Side-chain changes in a minibinder against a bacterial hydrogenase maturation protease

The binder covered a patch of the bacterial hydrogenase maturation protease where beta strands exposed valines, a leucine and a tryptophan. Two loops bordered this hydrophobic surface, one rich in glycine and alanine and carrying an arginine, the other offering a threonine and an asparagine.

Target sequence: METWQLELTAQGYLHLPAALAQRYFPTDLLVVLPQADEIWLVPLRGPAAGGLLLKQRNARGDRSVLIWEALPPATPPGYRSAVWDATNGVLRMSLQPVAEETV

The starting design was a helical minibinder of 90 residues that met the target mainly through its fourth and fifth helices.

Starting sequence: GKMTPKEIAKVLAELLDKGEYEKALEEVEKFIKDHEEEVKKVLANPTEELLPYYTAYVVFYLLADFVKNGGDSKPQLNLIKLVVKALINA

The two are predicted to dock like this:
Amino acid sequence: METWQLELTAQGYLHLPAALAQRYFPTDLLVVLPQADEIWLVPLRGPAAGGLLLKQRNARGDRSVLIWEALPPATPPGYRSAVWDATNGVLRMSLQPVAEETV
Amino acid sequence: GKMTPKEIAKVLAELLDKGEYEKALEEVEKFIKDHEEEVKKVLANPTEELLPYYTAYVVFYLLADFVKNGGDSKPQLNLIKLVVKALINA
Repeated sequence: METWQLELTAQGYLHLPAALAQRYFPTDLLVVLPQADEIWLVPLRGPAAGGLLLKQRNARGDRSVLIWEALPPATPPGYRSAVWDATNGVLRMSLQPVAEETV
Repeated sequence: GKMTPKEIAKVLAELLDKGEYEKALEEVEKFIKDHEEEVKKVLANPTEELLPYYTAYVVFYLLADFVKNGGDSKPQLNLIKLVVKALINA
């Protein structure tokens, strides 16, 4: 199972590494669906009303998208674990911040 | 009257399980038309209250694309079913 760490900024931007975006979001188009303790990032094959466009962040091809409208109020910034669900063709991101390991 | 988001979700889930994809598309398209004002509002300005209507619109978009492209992509069908389940729980 392929797992990613995604940074959510204080301004509500979600950063997607270039490798993730190029592999699973090749059109740069997606919809974002809040579902309980997850955010689902659904790749689109073409434009749709309400769809979001990934914006390139740097020369490496890292992407950014503003998802704050889909977040619960006062969602803290930081890294979140995300898993590519190959069965369903969707990226599932946990709303739970990645805890720093202190064990 | 009009179907609720939960009611259309149950209808769609049943039709998708039977493989009646064109009928499912017709049903969700009707739901979108019947709720045109709510759908228009959530597409312009998303809110938590209207999220079920946005979710239904996403089902419509994905299902329309699925049917248009021959109705044979297993990952896309699985995705449509997943989003319909999310609508049931709305």

All structures and effects on binding described here were computed predictions, not measurements. Each variant was made from the best design up to that point, called the parent, and compared with it.

1. Asn78→Leu replaced a residue on the binder's fifth helix that hydrogen-bonded to the backbone of target Thr87 and rested against target Asn88. Predicted binding was reduced. The complex could not be modelled reliably, but leucine's side chain cannot form that hydrogen bond, which may explain the loss.

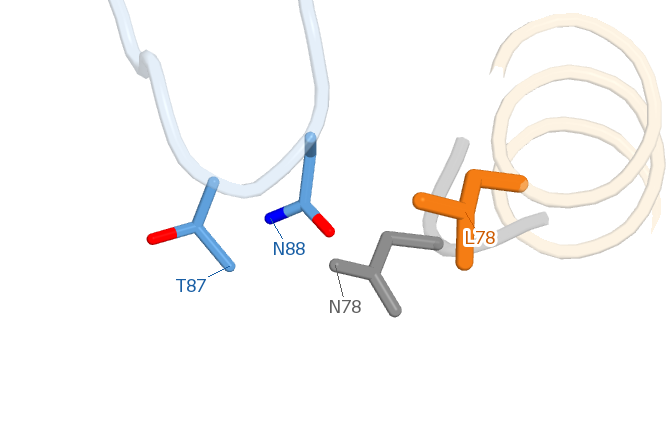
Asn78→Leu, with the old side chain in gray, the new one in orange, and target Thr87 and Asn88 in blue. Dashes in these pictures mark polar contacts in a single prediction; some don't hold up in repeat predictions, and the text doesn't count them.

2. Asn78→Gln kept the amide that had bonded to target Thr87 but set it one carbon farther out. This variant scored below the parent. Its placement was uncertain, though the extra length plausibly left the amide out of register with the target loop.

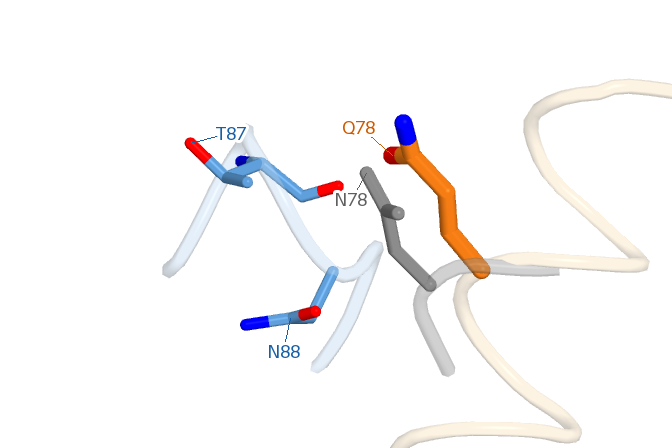
Asn78→Gln beside target Thr87 and Asn88.

3. Pro75→Lys put a long, positive side chain on the fifth helix, where proline had only grazed target Thr87 and Asn88. The change was predicted to be deleterious. No dependable binding geometry emerged, and proline's faint contacts did not explain the result. Its rigidity may have helped shape the start of the helix.

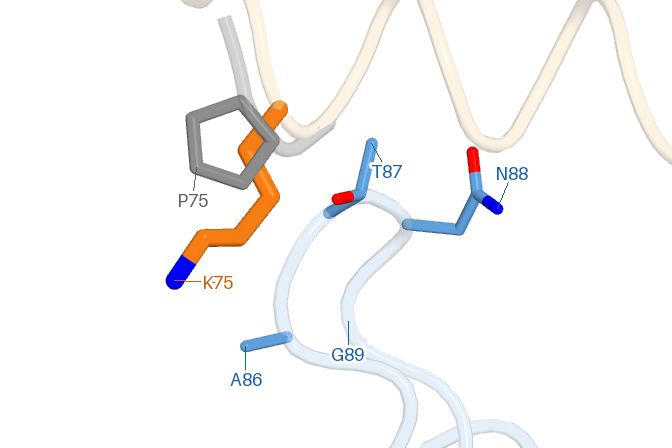
Pro75→Lys with the target loop from Ala86 to Gly89.

4. Asp65→Asn removed the charge from a fourth-helix residue that formed a salt bridge with target Arg45. The variant was expected to be a weaker binder. Its contacts could not be assigned, but asparagine is so close to aspartate in shape that the missing charge was the likely cause.

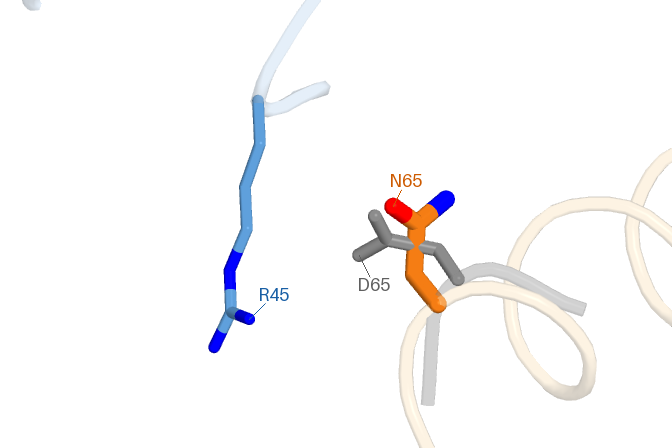
Asp65→Asn next to target Arg45.

5. Asp65→Ala cut the same partner of target Arg45 down to a methyl group. Predicted binding was weaker, and the binder's position was left in doubt. Alanine presumably offered the arginine nothing in place of the carboxylate.

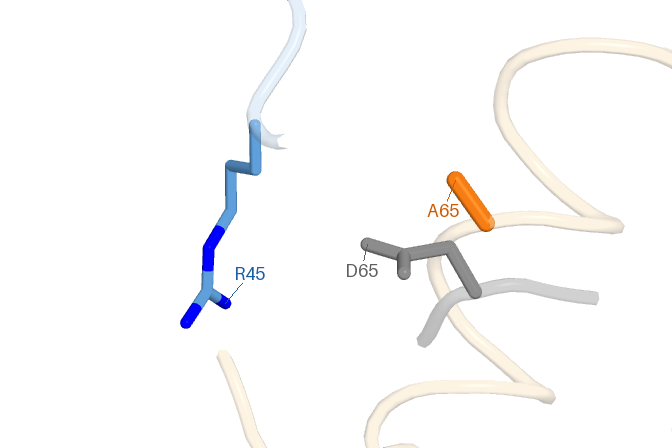
Asp65→Ala with target Arg45.

6. Asn78→Trp placed a large aromatic group where asparagine had met target Thr87 and Asn88. It scored below the parent. The model gave no trustworthy arrangement, so it remained an inference that the indole was too bulky for this polar edge.

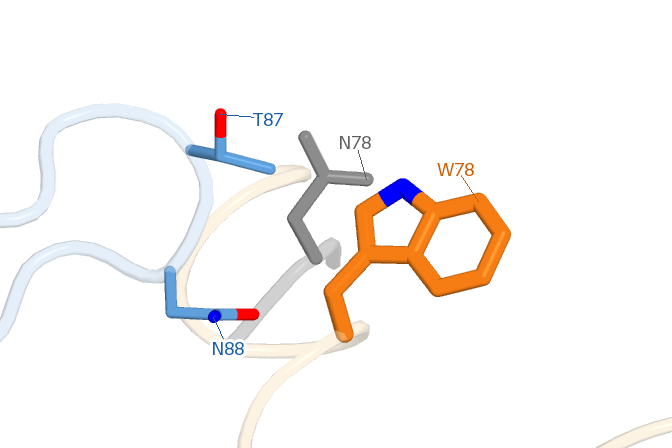
Asn78→Trp alongside target Thr87 and Asn88.

7. Asp65→Trp exchanged the carboxylate paired with target Arg45 for an indole ring. Predicted binding was reduced, with no well-defined complex to inspect. Tryptophan can stack against arginine, but here that apparently did not make up for the salt bridge.

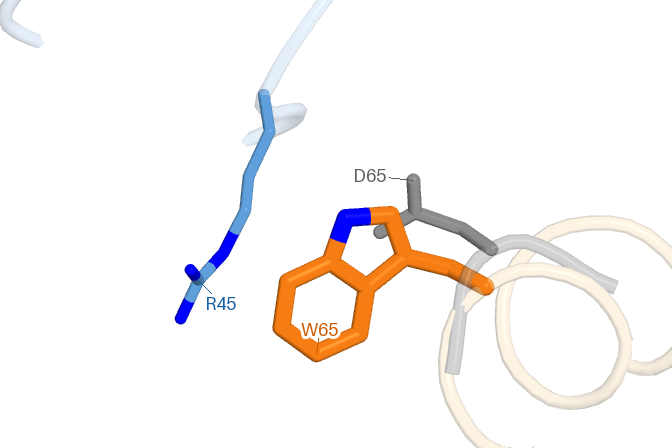
Asp65→Trp near target Arg45.

8. Leu43→Met altered a third-helix residue that lay against target Ala49. The change was predicted to be neutral and was not kept. Methionine only brushed target Gly50, and binder Tyr54 lost its hydrogen bond to that glycine's backbone, suggesting that neither original contact was decisive.

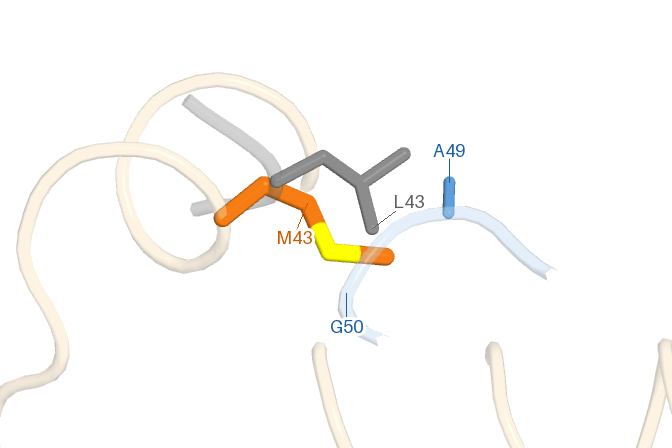
Leu43→Met with target Ala49 and Gly50.

9. Asn78→Ser shortened the side chain that bonded to the backbone of target Thr87. Predicted binding was essentially unchanged, and the parent stayed. The binder could not be placed with confidence. A small polar residue may have been tolerated where the longer glutamine and the hydrophobic leucine and tryptophan were not.

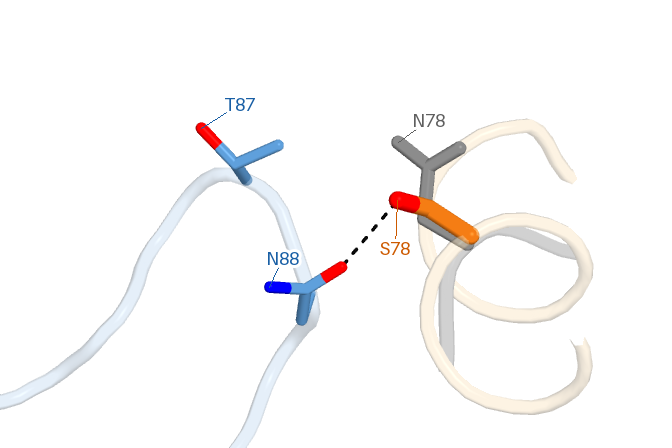
Asn78→Ser next to target Thr87 and Asn88.

10. Thr55→Lys lengthened a fourth-helix residue that had scarcely reached target Leu33. Predicted binding was greatly improved, and this variant became the parent. Lysine hydrogen-bonded to target Gln35 and the backbone of target Pro34, while binder Val83 lost contact with target Leu33. The longer side chain probably brought a donor to polar groups beyond threonine's reach.

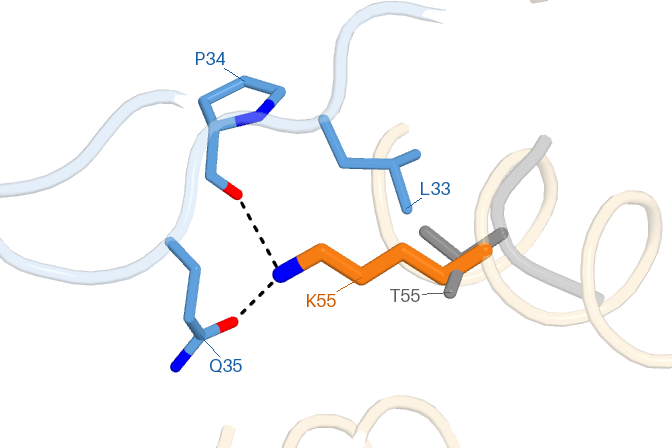
Thr55→Lys with target Leu33, Pro34 and Gln35.

11. Pro46→Ala/Leu51→Phe/Leu79→Ala changed a loop proline that touched target Glu69, a fourth-helix leucine on target Pro34, and a fifth-helix leucine on target Val42 and Val90. The combination scored below the parent. Phe51 still met target Pro34, but both alanines made only glancing contact. The binder shifted, gaining a hydrogen bond from its Tyr54 to the target backbone while losing those from its Lys55 and Tyr57. Lost hydrophobic packing at position 79 was a plausible cause, although no change was isolated.

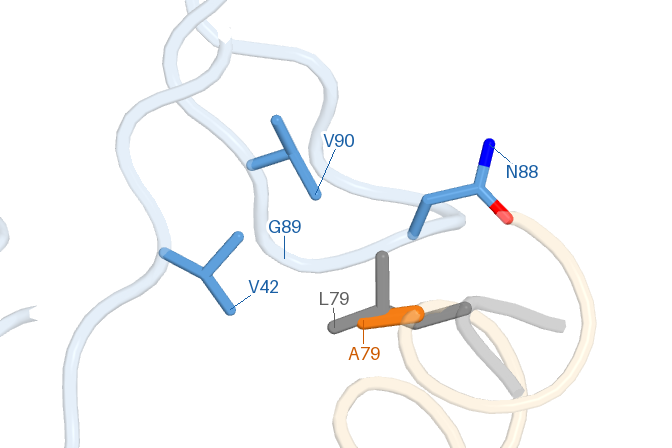
Leu79→Ala with target Val42, Asn88, Gly89 and Val90.

12. Tyr61→Val removed a fourth-helix ring that lay against target Leu44, Pro47 and Ala48 and hydrogen-bonded to the backbone of target Gly46. The variant was expected to be a stronger binder and became the parent. Valine contacted target Val31, Leu44 and Gly50, and the binder moved. Its Tyr54 now bonded to the backbone of target Val32 and touched Pro34, while its Phe60 reached target Ala49. In exchange, binder Leu43 left target Ala49, and target Pro34 lost its contact with binder Leu51 and its hydrogen bond from Lys55. The smaller side chain may have let the helix settle more favorably against the strands.

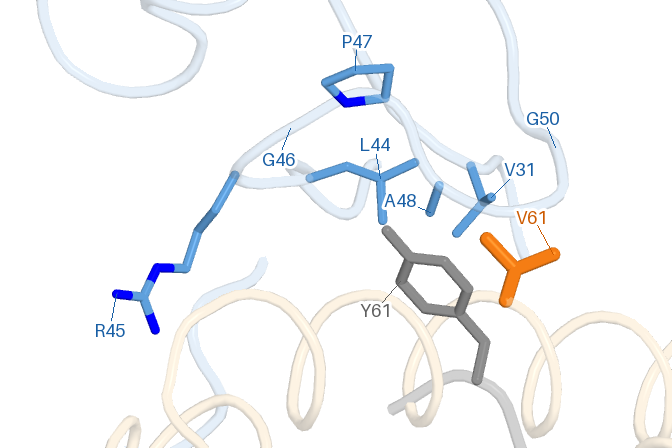
Tyr61→Val among target Val31, Leu44 to Ala48, and Gly50.

13. Leu62→Ile/Asp65→Ser/Pro75→Ala involved both main helices. In the parent, Leu62 touched target Val42, Pro75 touched target Asn88, and Asp65 lay against target Leu44 and Arg45 while bonding to the backbone of Arg45 and Gly46. Predicted binding was much weaker. Ile62 met target Val31 and Val42, and Ala75 still met target Asn88, but Ser65 kept only the bond to the Arg45 backbone. A looser hold on that loop would fit the earlier Asp65 variants, though the other changes may have contributed.

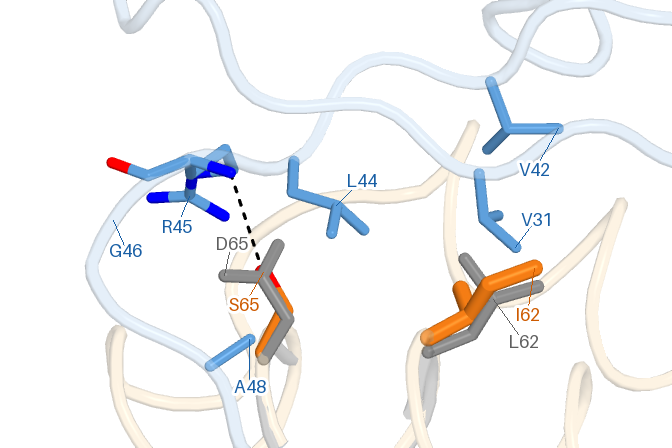
Asp65→Ser and Leu62→Ile with target Val31, Val42, Leu44, Arg45, Gly46 and Ala48.

14. Leu79→Tyr enlarged a fifth-helix residue nestled against target Trp40, Val42 and Asn88. It scored far below the parent. Tyrosine kept those neighbors and added target Val90, while binder Leu62 and Val83 picked up target Val31 and Leu33, respectively. The added contacts did not explain the drop, but a rigid ring with a hydroxyl may have suited this largely hydrophobic site poorly.

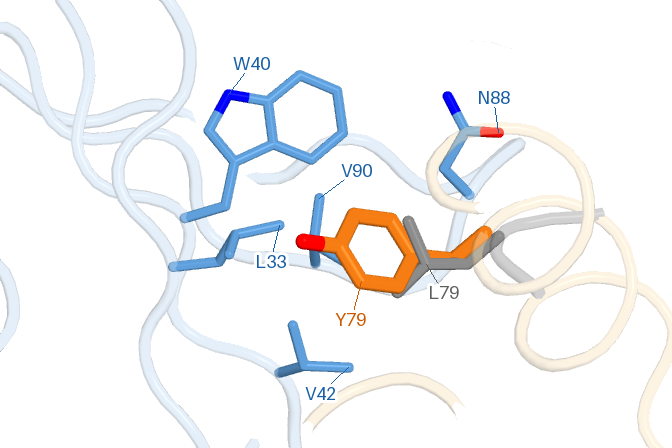
Leu79→Tyr among target Leu33, Trp40, Val42, Asn88 and Val90.

15. Leu62→Val trimmed the fourth-helix residue that leaned on target Val42. The change was predicted to be beneficial and was carried forward. Valine only skimmed target Val31, Val42 and Leu44, while binder Leu79 gained contact with target Val90. Less bulk here may have allowed the neighboring helix to seat better.

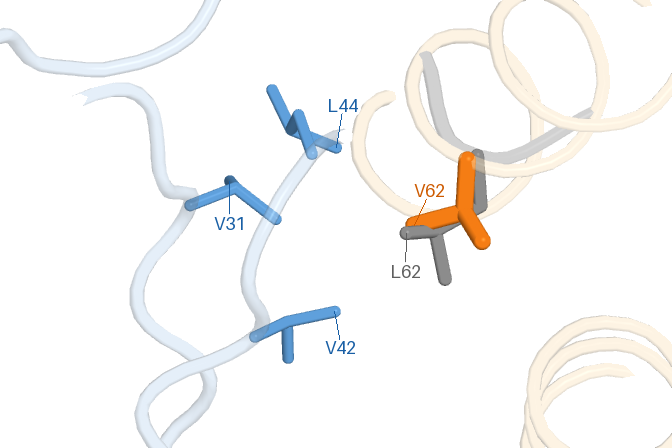
Leu62→Val with target Val31, Val42 and Leu44.

16. Val42→Ala/Asn69→Gln/Ala86→Glu spanned the binder's third, fourth and fifth helices. Its Val42 and Ala86 had no consistent target contact, whereas Asn69 touched target Arg45 and hydrogen-bonded to it through the binder backbone. Predicted binding was stronger, and all three changes were kept. Ala42 stayed out of the interface, Gln69 rested on target Arg45 without the hydrogen bond, and Glu86 bonded to target Gln35. Binder Pro46 moved from target Glu69 to Pro34 and Ala70, and binder Leu51 regained target Pro34. The new polar contact and the repacking may both have helped, but no single change could be credited.

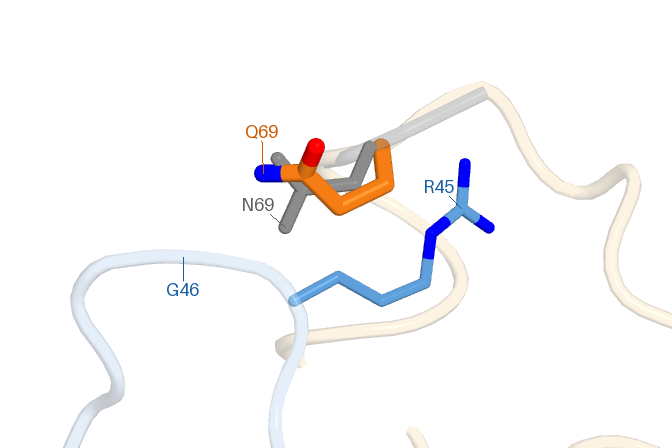
Asn69→Gln beside target Arg45 and Gly46.

Variant 16 was the best design overall, with a confidently modelled interface and much stronger predicted binding than the start. It carried Val42→Ala/Thr55→Lys/Tyr61→Val/Leu62→Val/Asn69→Gln/Ala86→Glu.

Final sequence: GKMTPKEIAKVLAELLDKGEYEKALEEVEKFIKDHEEEVKKALANPTEELLPYYKAYVVFVVLADFVKQGGDSKPQLNLIKLVVKELINA

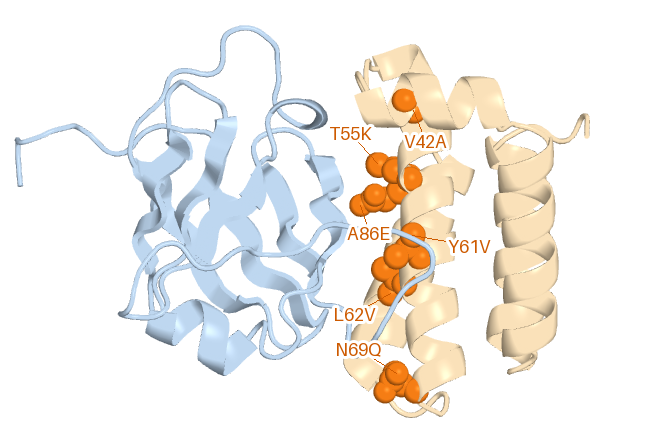
The final complex, with the target in pale blue, the binder in pale orange, and side chains that differ from the start as orange spheres.

Against this target, the predictions favored a hydrophobic center built from modest aliphatic side chains. Binder Val58 covered target Val31 and Leu33, binder Leu79 and Leu82 shared target Trp40, and valine was preferred to the larger starting residues at binder positions 61 and 62. Aromatic residues served nearby, with binder Tyr54 and Tyr57 bonding to the target backbone and Phe60 covering target Ala49.

Around that center, the predictions favored polar side chains of suitable length: aspartate at binder position 65 for the target's Arg45 loop, and asparagine or serine at 78 near target Thr87. In the final model, Asp65 held the loop's backbone while binder Asp72 supplied the salt bridge to Arg45. Lysine at 55 gave a large predicted gain when it reached target Pro34 and Gln35, although it was binder Glu86 that bonded to Gln35 in the end. The changes to avoid, by these predictions, were replacing Asp65, putting a longer or hydrophobic residue at 78, and introducing lysine at 75 or tyrosine at 79.